The surface this binder covered on the RapZ C-terminal domain-containing protein from Actinomycetes was made of helices and neighboring loops, with hydrophobic side chains lying among polar and charged ones. The binder was a 70-residue minibinder that met this surface with its second and third helices and the loop between them. All structures and outcomes here were computed, and no affinity was measured.

Target sequence: MSRLIEVSSFGFGHDPAPAAHDVRDLRPFRDPHLSPEFRHMTAKDLKVRRTVMATPGVVNLVVSVLASVDAYLDAEYEGPVRIAVGCTGGRHRAPTVAIALHAVMSGFVDTARDMHPSLGALGVSYLGRGLSVSLSHRDIDKPVIQR

Starting binder: MSEEDEEEAEALYERAERLIEGLPPEDRELVERALKEAKEGGLSPAERRLILRIVLKNIQRRLRRERRRQ

Predicted starting complex, target first:
């Protein structure tokens, strides 16, 4: 039977982080919303996803989450492994990282490669792992949080 | 930039190439492509090292799974 990985994205500015085994705070990474080009876009657009994945440190964060998932898969607990990633608004950084995790662990190689070359390599290596991965975005359709 | 990270990434790449000999040809071709992309993708040595560690771990899991089916 395949193990279930539940990946979710959220915005700290909307509601508290959801319950999860691993919660990652992406607010320290550069916010593409500050660029006029991306202000009215979300991670649904590939341009946003590529910009987020090119941000220093973000690929390393993705790799660290993949290692964390394996730790929970190797543990005594046999239920779904729950991963939540958050940024301020839940529209750019967090949904991008969630999409990347989902694509890599599901072996959706072309989707992963389109976001960053290193994710393609990771996605190929996940073929045959037999993971079942779900993806949800709590706040991606909510209004931009003004400052 | 760390020479130690570059040397470790190259050693991991060489190890991965030896391990993929045990994979079916179609799977080997895909993994070889992924390893080439990781090396040539403009990643820092530290990034390459981290990604190659995950790639190797997944290859080893595939090989263990194939042995169990026999």
């Amino acid at each position: 039977m395949s193990r279930l990985i539940e990946v979710s994205s959220f915005g700290f500015g909307h509601d508290p982080a959801p319950a999860a085994h691993d919660v990652r705070d992406l607010r320290p990474f550069r916010d593409p919303h500050l660029s006029p080009e991306f202000r009215h876009m979300t991670a649904k657009d590939l341009k946003v996803r590529r910009t987020v994945m090119a941000t220093p440190g973000v690929v390393n964060l993705v790799v660290s989450v993949l290692a964390s998932v394996d730790a929970y898969l190797d543990a005594e607990y046999e239920g779904p492994v729950r991963i939540a990633v958050g940024c301020t608004g839940g529209r750019h950084r967090a949904p991008t990282v969630a999409i990347a995790l989902h694509a890599v662990m599901s072996g959706f190689v072309d989707t992963a490669r389109d976001m960053h070359p290193s994710l393609g390599a990771l996605g190929v290596s996940y073929l045959g792992r037999g993971l079942s991965v779900s993806l949800s975005h709590r706040d991606i359709d909510k209004p931009v949080i003004q400052r | 930039m760390s020479e130690e990270d570059e040397e470790e990434a190259e050693a991991l790449y060489e190890r991965a190439e030896r391990l993929i000999e045990g994979l079916p040809p179609e799977d080997r071709e895909l993994v070889e492509r992924a390893l080439k992309e990781a090396k040539e993708g403009g990643l820092s040595p530290a990034e390459r090292r981290l990604i190659l560690r995950i790639v190797l771990k997944n290859i080893q899991r595939r090989l263990r799974r194939e042995r169990r089916r026999q």

Each step made one change to the template, meaning the best binder so far.

The first step modeled Ala38 to Tyr, in the second helix, and it appeared to leave binding unaffected. Alanine had only grazed the target's Ala121, whereas the ring rested against Ser118. The third helix gained hydrophobic contacts, but the binder's Lys57 lost its salt bridge to the target's Asp70, so gains and losses may have canceled.

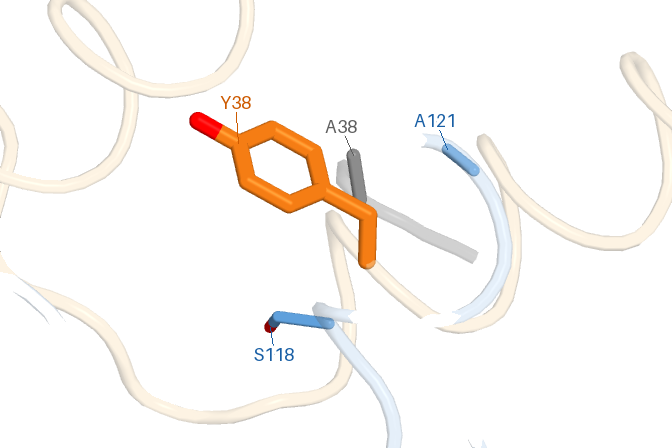
Ala38 to Tyr near the target's Ser118 and Ala121, with the old side chain in gray, the new one in orange and target residues in blue. In every panel, a dashed line is a polar contact in that particular model; a bond that most other predictions lack is treated as absent in the text.

Leu30 to Ser, in the same helix, was expected to leave binding as it was. Both side chains merely brushed the target's Val124 and Leu127, so there was probably little hydrophobic contact to lose.

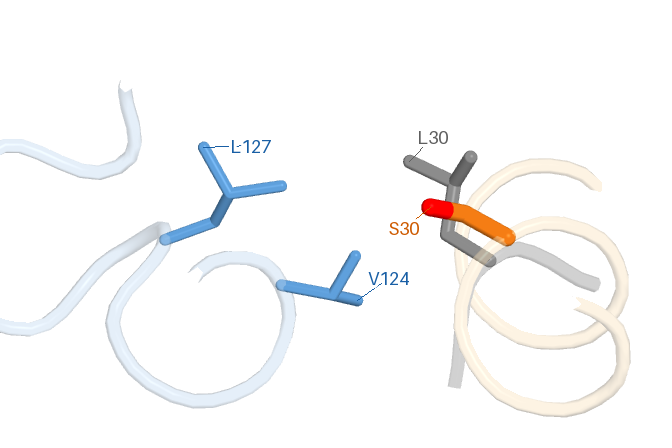
Leu30 to Ser near the target's Val124 and Leu127.

With Ala34 to Ile, predicted affinity decreased. Isoleucine lay against the target's Ala121 and Val124, as alanine had, but the binder's Leu43 came away from the target's Ser118. A branched side chain in this close spot may have propped the second helix away from the surface.

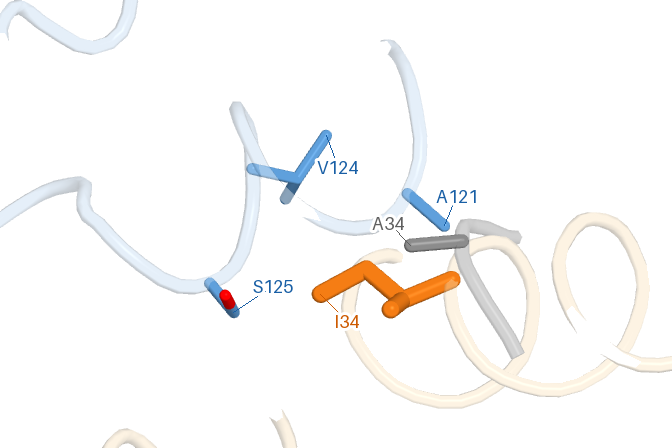
Ala34 to Ile beside the target's Ala121, Val124 and Ser125.

In the Asn58 to Tyr variant, modeled binding was weaker than in the template. From the third helix, asparagine had hydrogen-bonded to the target's Ser125 and Arg129 and nestled against Tyr126. The variant could not be placed reliably on the target, but a large ring was plausibly a poor substitute for that compact amide.

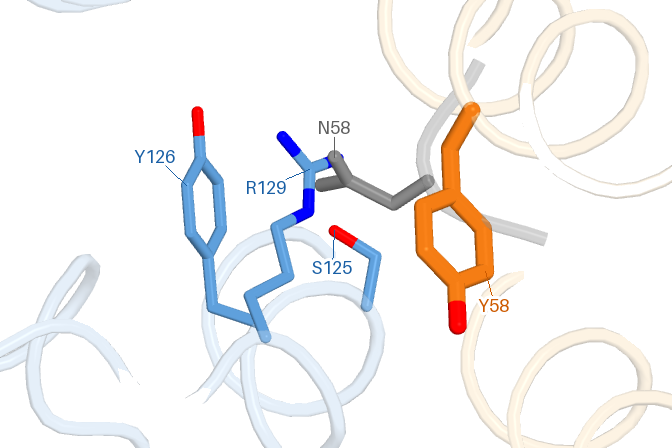
Asn58 to Tyr by the target's Ser125, Tyr126 and Arg129.

The next model carried Glu37 to His, in the second helix, and it appeared to impair binding. Glutamate had formed a salt bridge with the target's Arg113, while histidine only skimmed Pro117. The negative charge likely mattered all the more because the binder's Arg33 also sat near Arg113.

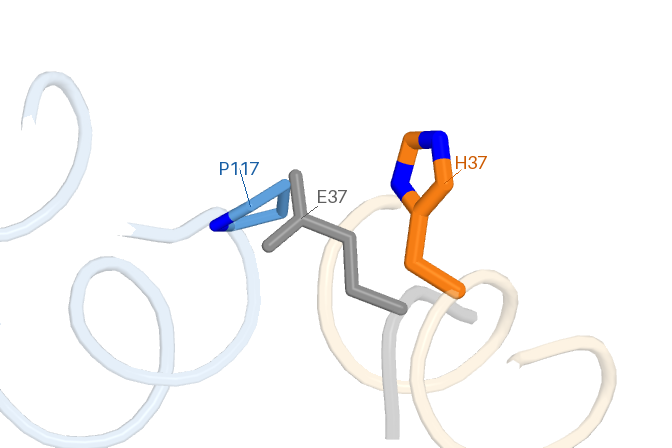
Glu37 to His near the target's Pro117, with the old binder overlaid on the new pose.

Glu47 to Asp, early in the third helix, was expected to make little difference to binding. The shorter acid turned a glancing contact with the target's Asn60 into a hydrogen bond. Farther along, the binder's Arg61 lost its salt bridge to the target's Asp74, perhaps offsetting the gain.

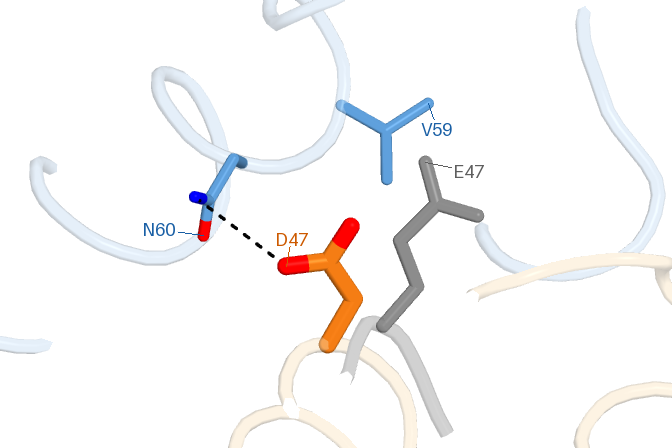
Glu47 to Asp near the target's Val59 and Asn60.

The Leu50 to Gln variant maintained its predicted affinity. Either residue made only light contact with the target's Asn60 and Val63, suggesting that this third-helix position was exposed enough to accept a polar group.

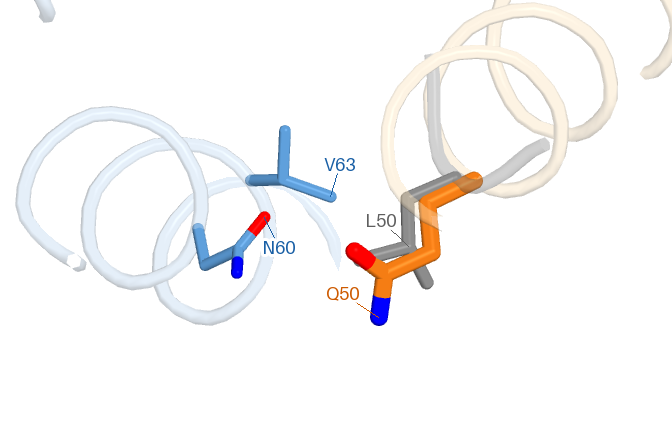
Leu50 to Gln near the target's Asn60 and Val63.

With Arg62 to Gln, also in the third helix, modeled binding was about as strong as in the template. Arginine had just reached the target's loop at Leu127 and Gly128, and glutamine made no lasting contact. Little was given up, and the binder's Asn58 added a hydrogen bond to the backbone of the target's Ser125.

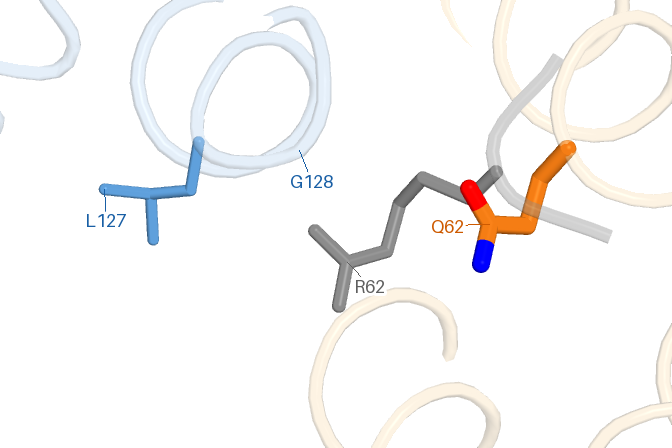
Arg62 to Gln near the target's Leu127 and Gly128.

Modeling Arg61 to Trp, one position earlier, appeared to enhance binding greatly. Arginine had paired with the target's Asp74 but also pressed its positive charge against Arg129. Tryptophan kept the Arg129 contact without the repulsion, and a broad aromatic face is a good partner for arginine's flat, charged tip. That probably outweighed the lost salt bridges, including the one from the binder's Lys57 to the target's Asp70. The binder's Glu37 also settled against the target's Gly120, and its Arg62 gained a hydrogen bond to the backbone of the target's Ser125. This variant became the template.

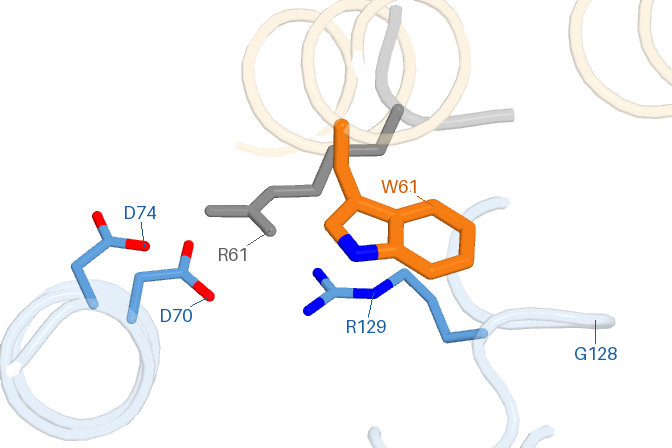
Arg61 to Trp among the target's Asp70, Asp74, Gly128 and Arg129.

Asn58 to Glu was expected to weaken binding severely. Asparagine had still been bonded to the target's Ser125 and Arg129, and the variant yielded no trustworthy pose. An acid might seem a natural match for Arg129, but glutamate is longer and cannot donate a hydrogen bond. Like tyrosine, it probably missed the precise fit of the small amide.

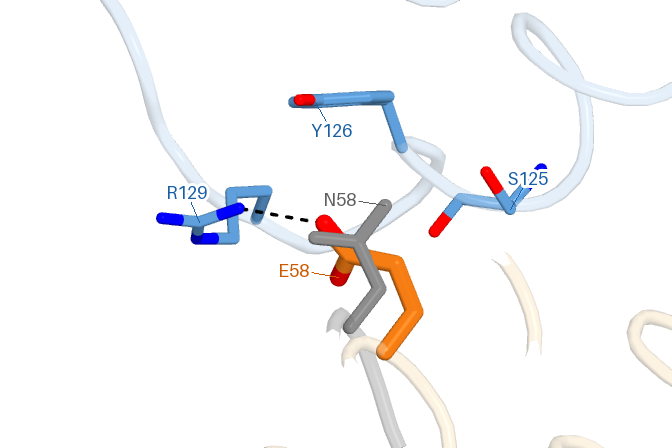
Asn58 to Glu by the target's Ser125, Tyr126 and Arg129.

With Val55 to Ile, in the middle of the third helix, predicted affinity increased. Both residues sat against the target's Ser125, and the extra carbon may have filled the space more snugly. Elsewhere, the binder's Ile54 reached the target's Ala67, and its Glu47 formed a hydrogen bond with the target's His116. The change joined Trp61 in the template.

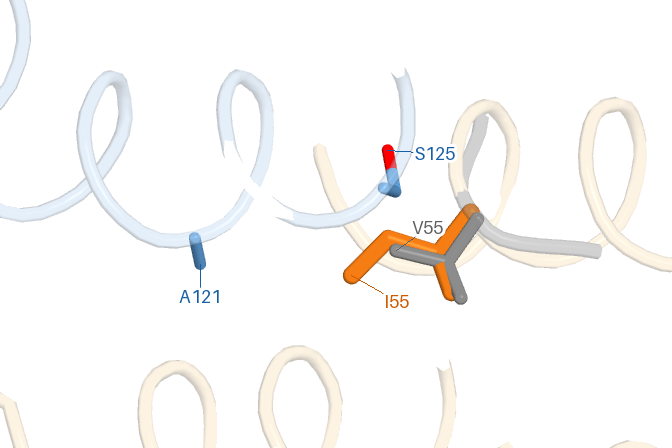
Val55 to Ile beside the target's Ala121 and Ser125.

In the Ile55 to Glu variant, modeled binding was far weaker than in the template. The firm contact with the target's Ser125 gave way to faint ones with Ala121, Leu122 and Ser125, and the binder's Glu47 lost its bond to the target's His116. This mostly nonpolar patch seemed to offer a charge nothing in return for shedding its water.

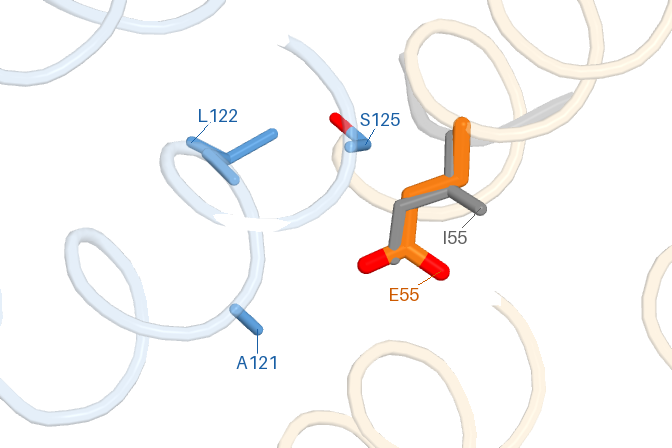
Ile55 to Glu near the target's Ala121, Leu122 and Ser125.

The following step modeled Arg62 to Tyr, which appeared to leave binding unchanged. In this template, arginine hydrogen-bonded to the target's backbone at Ser125 and Leu127. Tyrosine bonded to the backbone at Ser125, Gly128 and Arg129 and lay along the loop, apparently an even trade. The template kept its arginine.

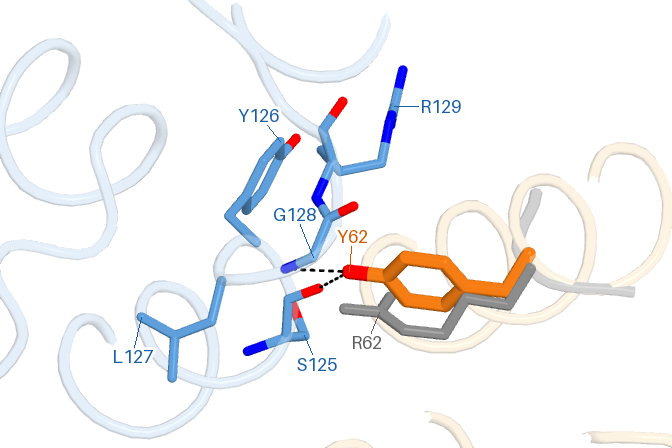
Arg62 to Tyr along the target's Ser125, Tyr126, Leu127, Gly128 and Arg129.

Ala38 to Val was expected to leave binding much the same. Valine hardly reached the target's Ala121, just like alanine. Together with the earlier tyrosine, this suggested a fringe position with room to spare.

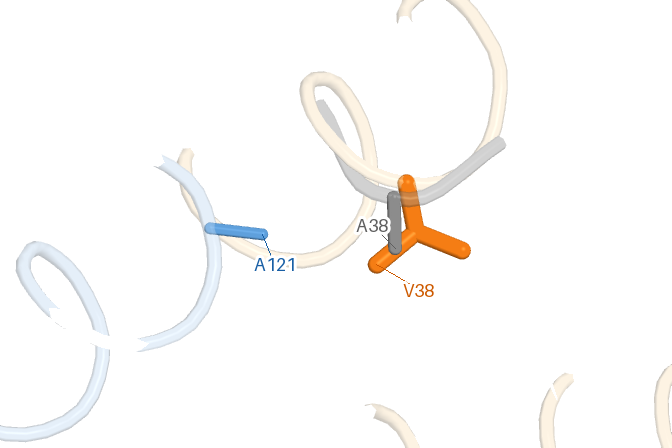
Ala38 to Val near the target's Ala121.

The Trp61 to Glu variant's predicted affinity fell sharply. Glutamate still touched the target's Arg129 but formed no salt bridge with it, and distant contacts with Gly120, Pro117 and His116 were lost. Since glutamate also avoided a positive charge beside Arg129, tryptophan's advantage probably depended on its large ring as well. The target's nearby Asp74 may also have disfavored an acid.

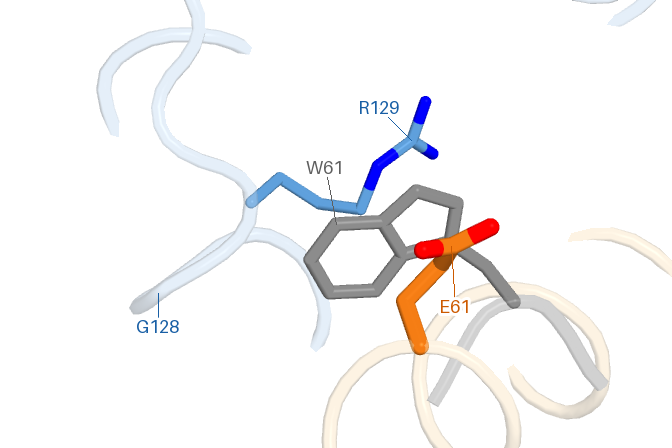
Trp61 to Glu beside the target's Gly128 and Arg129.

With Leu43 to Tyr, in the loop between the binding helices, modeled binding was much weaker than in the template. Tyrosine kept leucine's contacts with the target's Pro117 and Ser118 and even added a hydrogen bond to the Pro117 backbone. However, the binder's Leu30 and Arg33 left the target's Val124, and its Glu37 left the target's Gly120, as though the ring had levered the second helix outward.

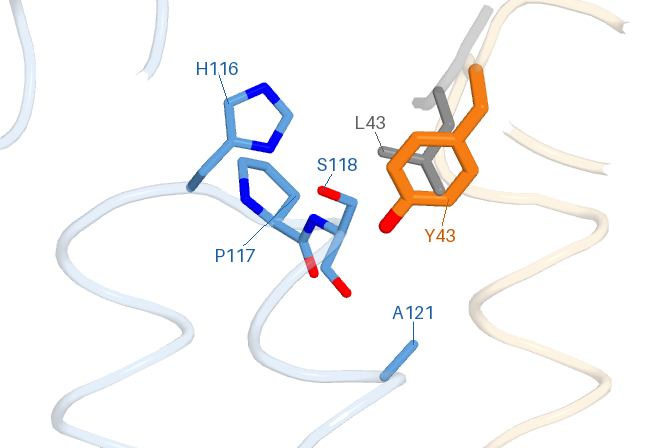
Leu43 to Tyr by the target's His116, Pro117, Ser118 and Ala121.

Another model carried Arg67 to Ala, near the end of the third helix, and binding appeared unaffected. Neither side chain engaged the target consistently, which likely explained the indifference.

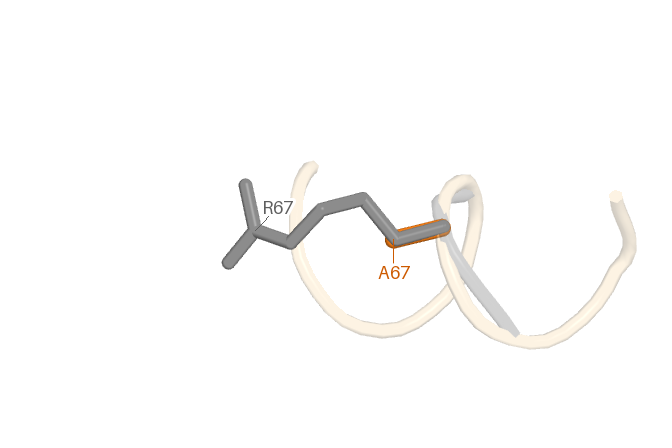
Arg67 to Ala, with no target residue close enough to draw.

Arg62 to Ile was expected to weaken binding greatly. Isoleucine stayed off the target, giving up arginine's hydrogen bonds to the backbone at Ser125 and Leu127, and contacts with Val124, His116 and Leu66 also disappeared. Tyrosine had supplied backbone bonds of its own, which isoleucine's side chain could not. Glutamine had been tolerated without them, but in an earlier template where arginine had yet to form them.

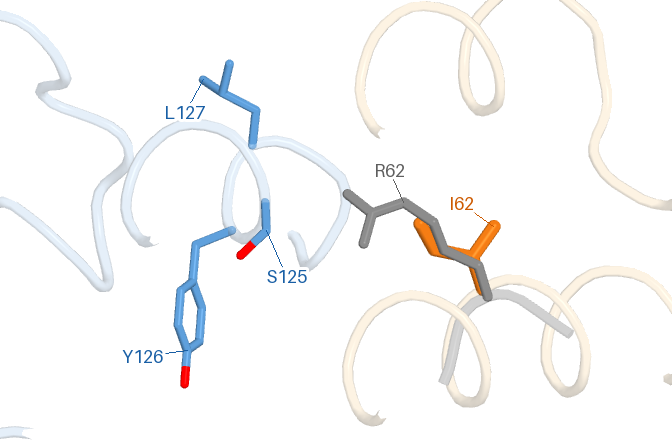
Arg62 to Ile near the target's Ser125, Tyr126 and Leu127.

With Glu47 to Phe, predicted affinity dropped steeply. The hydrogen bond to the target's His116 was lost, and the ring lay against Asn60 and Val63 instead. The second helix also lost contacts with the target's Gly120, Val124 and Ser125. Given that aspartate had been tolerated earlier, the position seemed to suit an acid able to hydrogen-bond better than a bulky hydrophobic group.

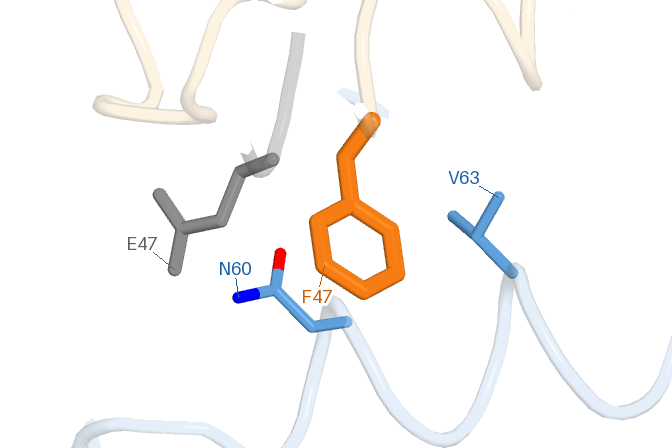
Glu47 to Phe near the target's Asn60 and Val63, with the old binder overlaid on the new pose.

The best design overall carried Arg61 to Trp and Val55 to Ile. It was predicted to bind far better than the starting binder, and its interface was modeled with confidence.

Final binder: MSEEDEEEAEALYERAERLIEGLPPEDRELVERALKEAKEGGLSPAERRLILRIILKNIQWRLRRERRRQ

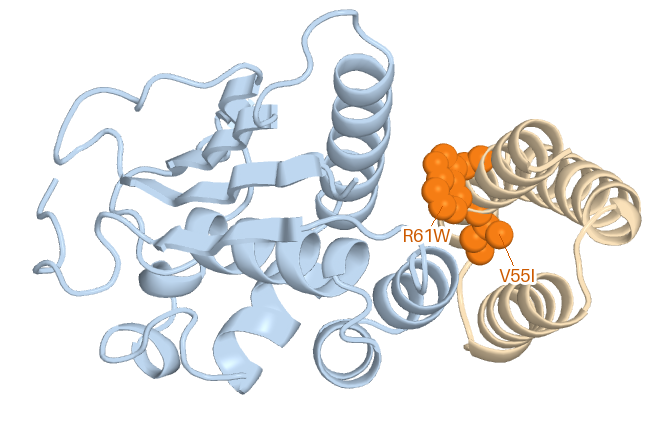
The final complex, with the target in pale blue, the binder in pale orange and the changed side chains, Ile55 and Trp61, as orange spheres.

For this target, the predictions favored a hydrophobic center with well-placed polar groups around it. The binder's Ile51 and Ile54, never varied, covered the target's Leu122 and its surroundings, and isoleucine was the best residue tried at binder position 55, against the target's Ser125. Near the target's Arg129, the favored arrangement was tryptophan at binder position 61, asparagine at 58, and arginine or tyrosine at 62 to bond with the backbone. Acids suited binder positions 37 and 47, facing the target's Arg113 and His116.

The predictions disfavored extra bulk at the binder's Ala34 and Leu43, glutamate at 55, 58 or 61, and rings at 37, 47 or 58, along with isoleucine at 62. Binder positions 30, 38, 50 and 67 tolerated the changes tried. An added contact was no guarantee of better predicted binding, especially when the second helix lost its hold elsewhere.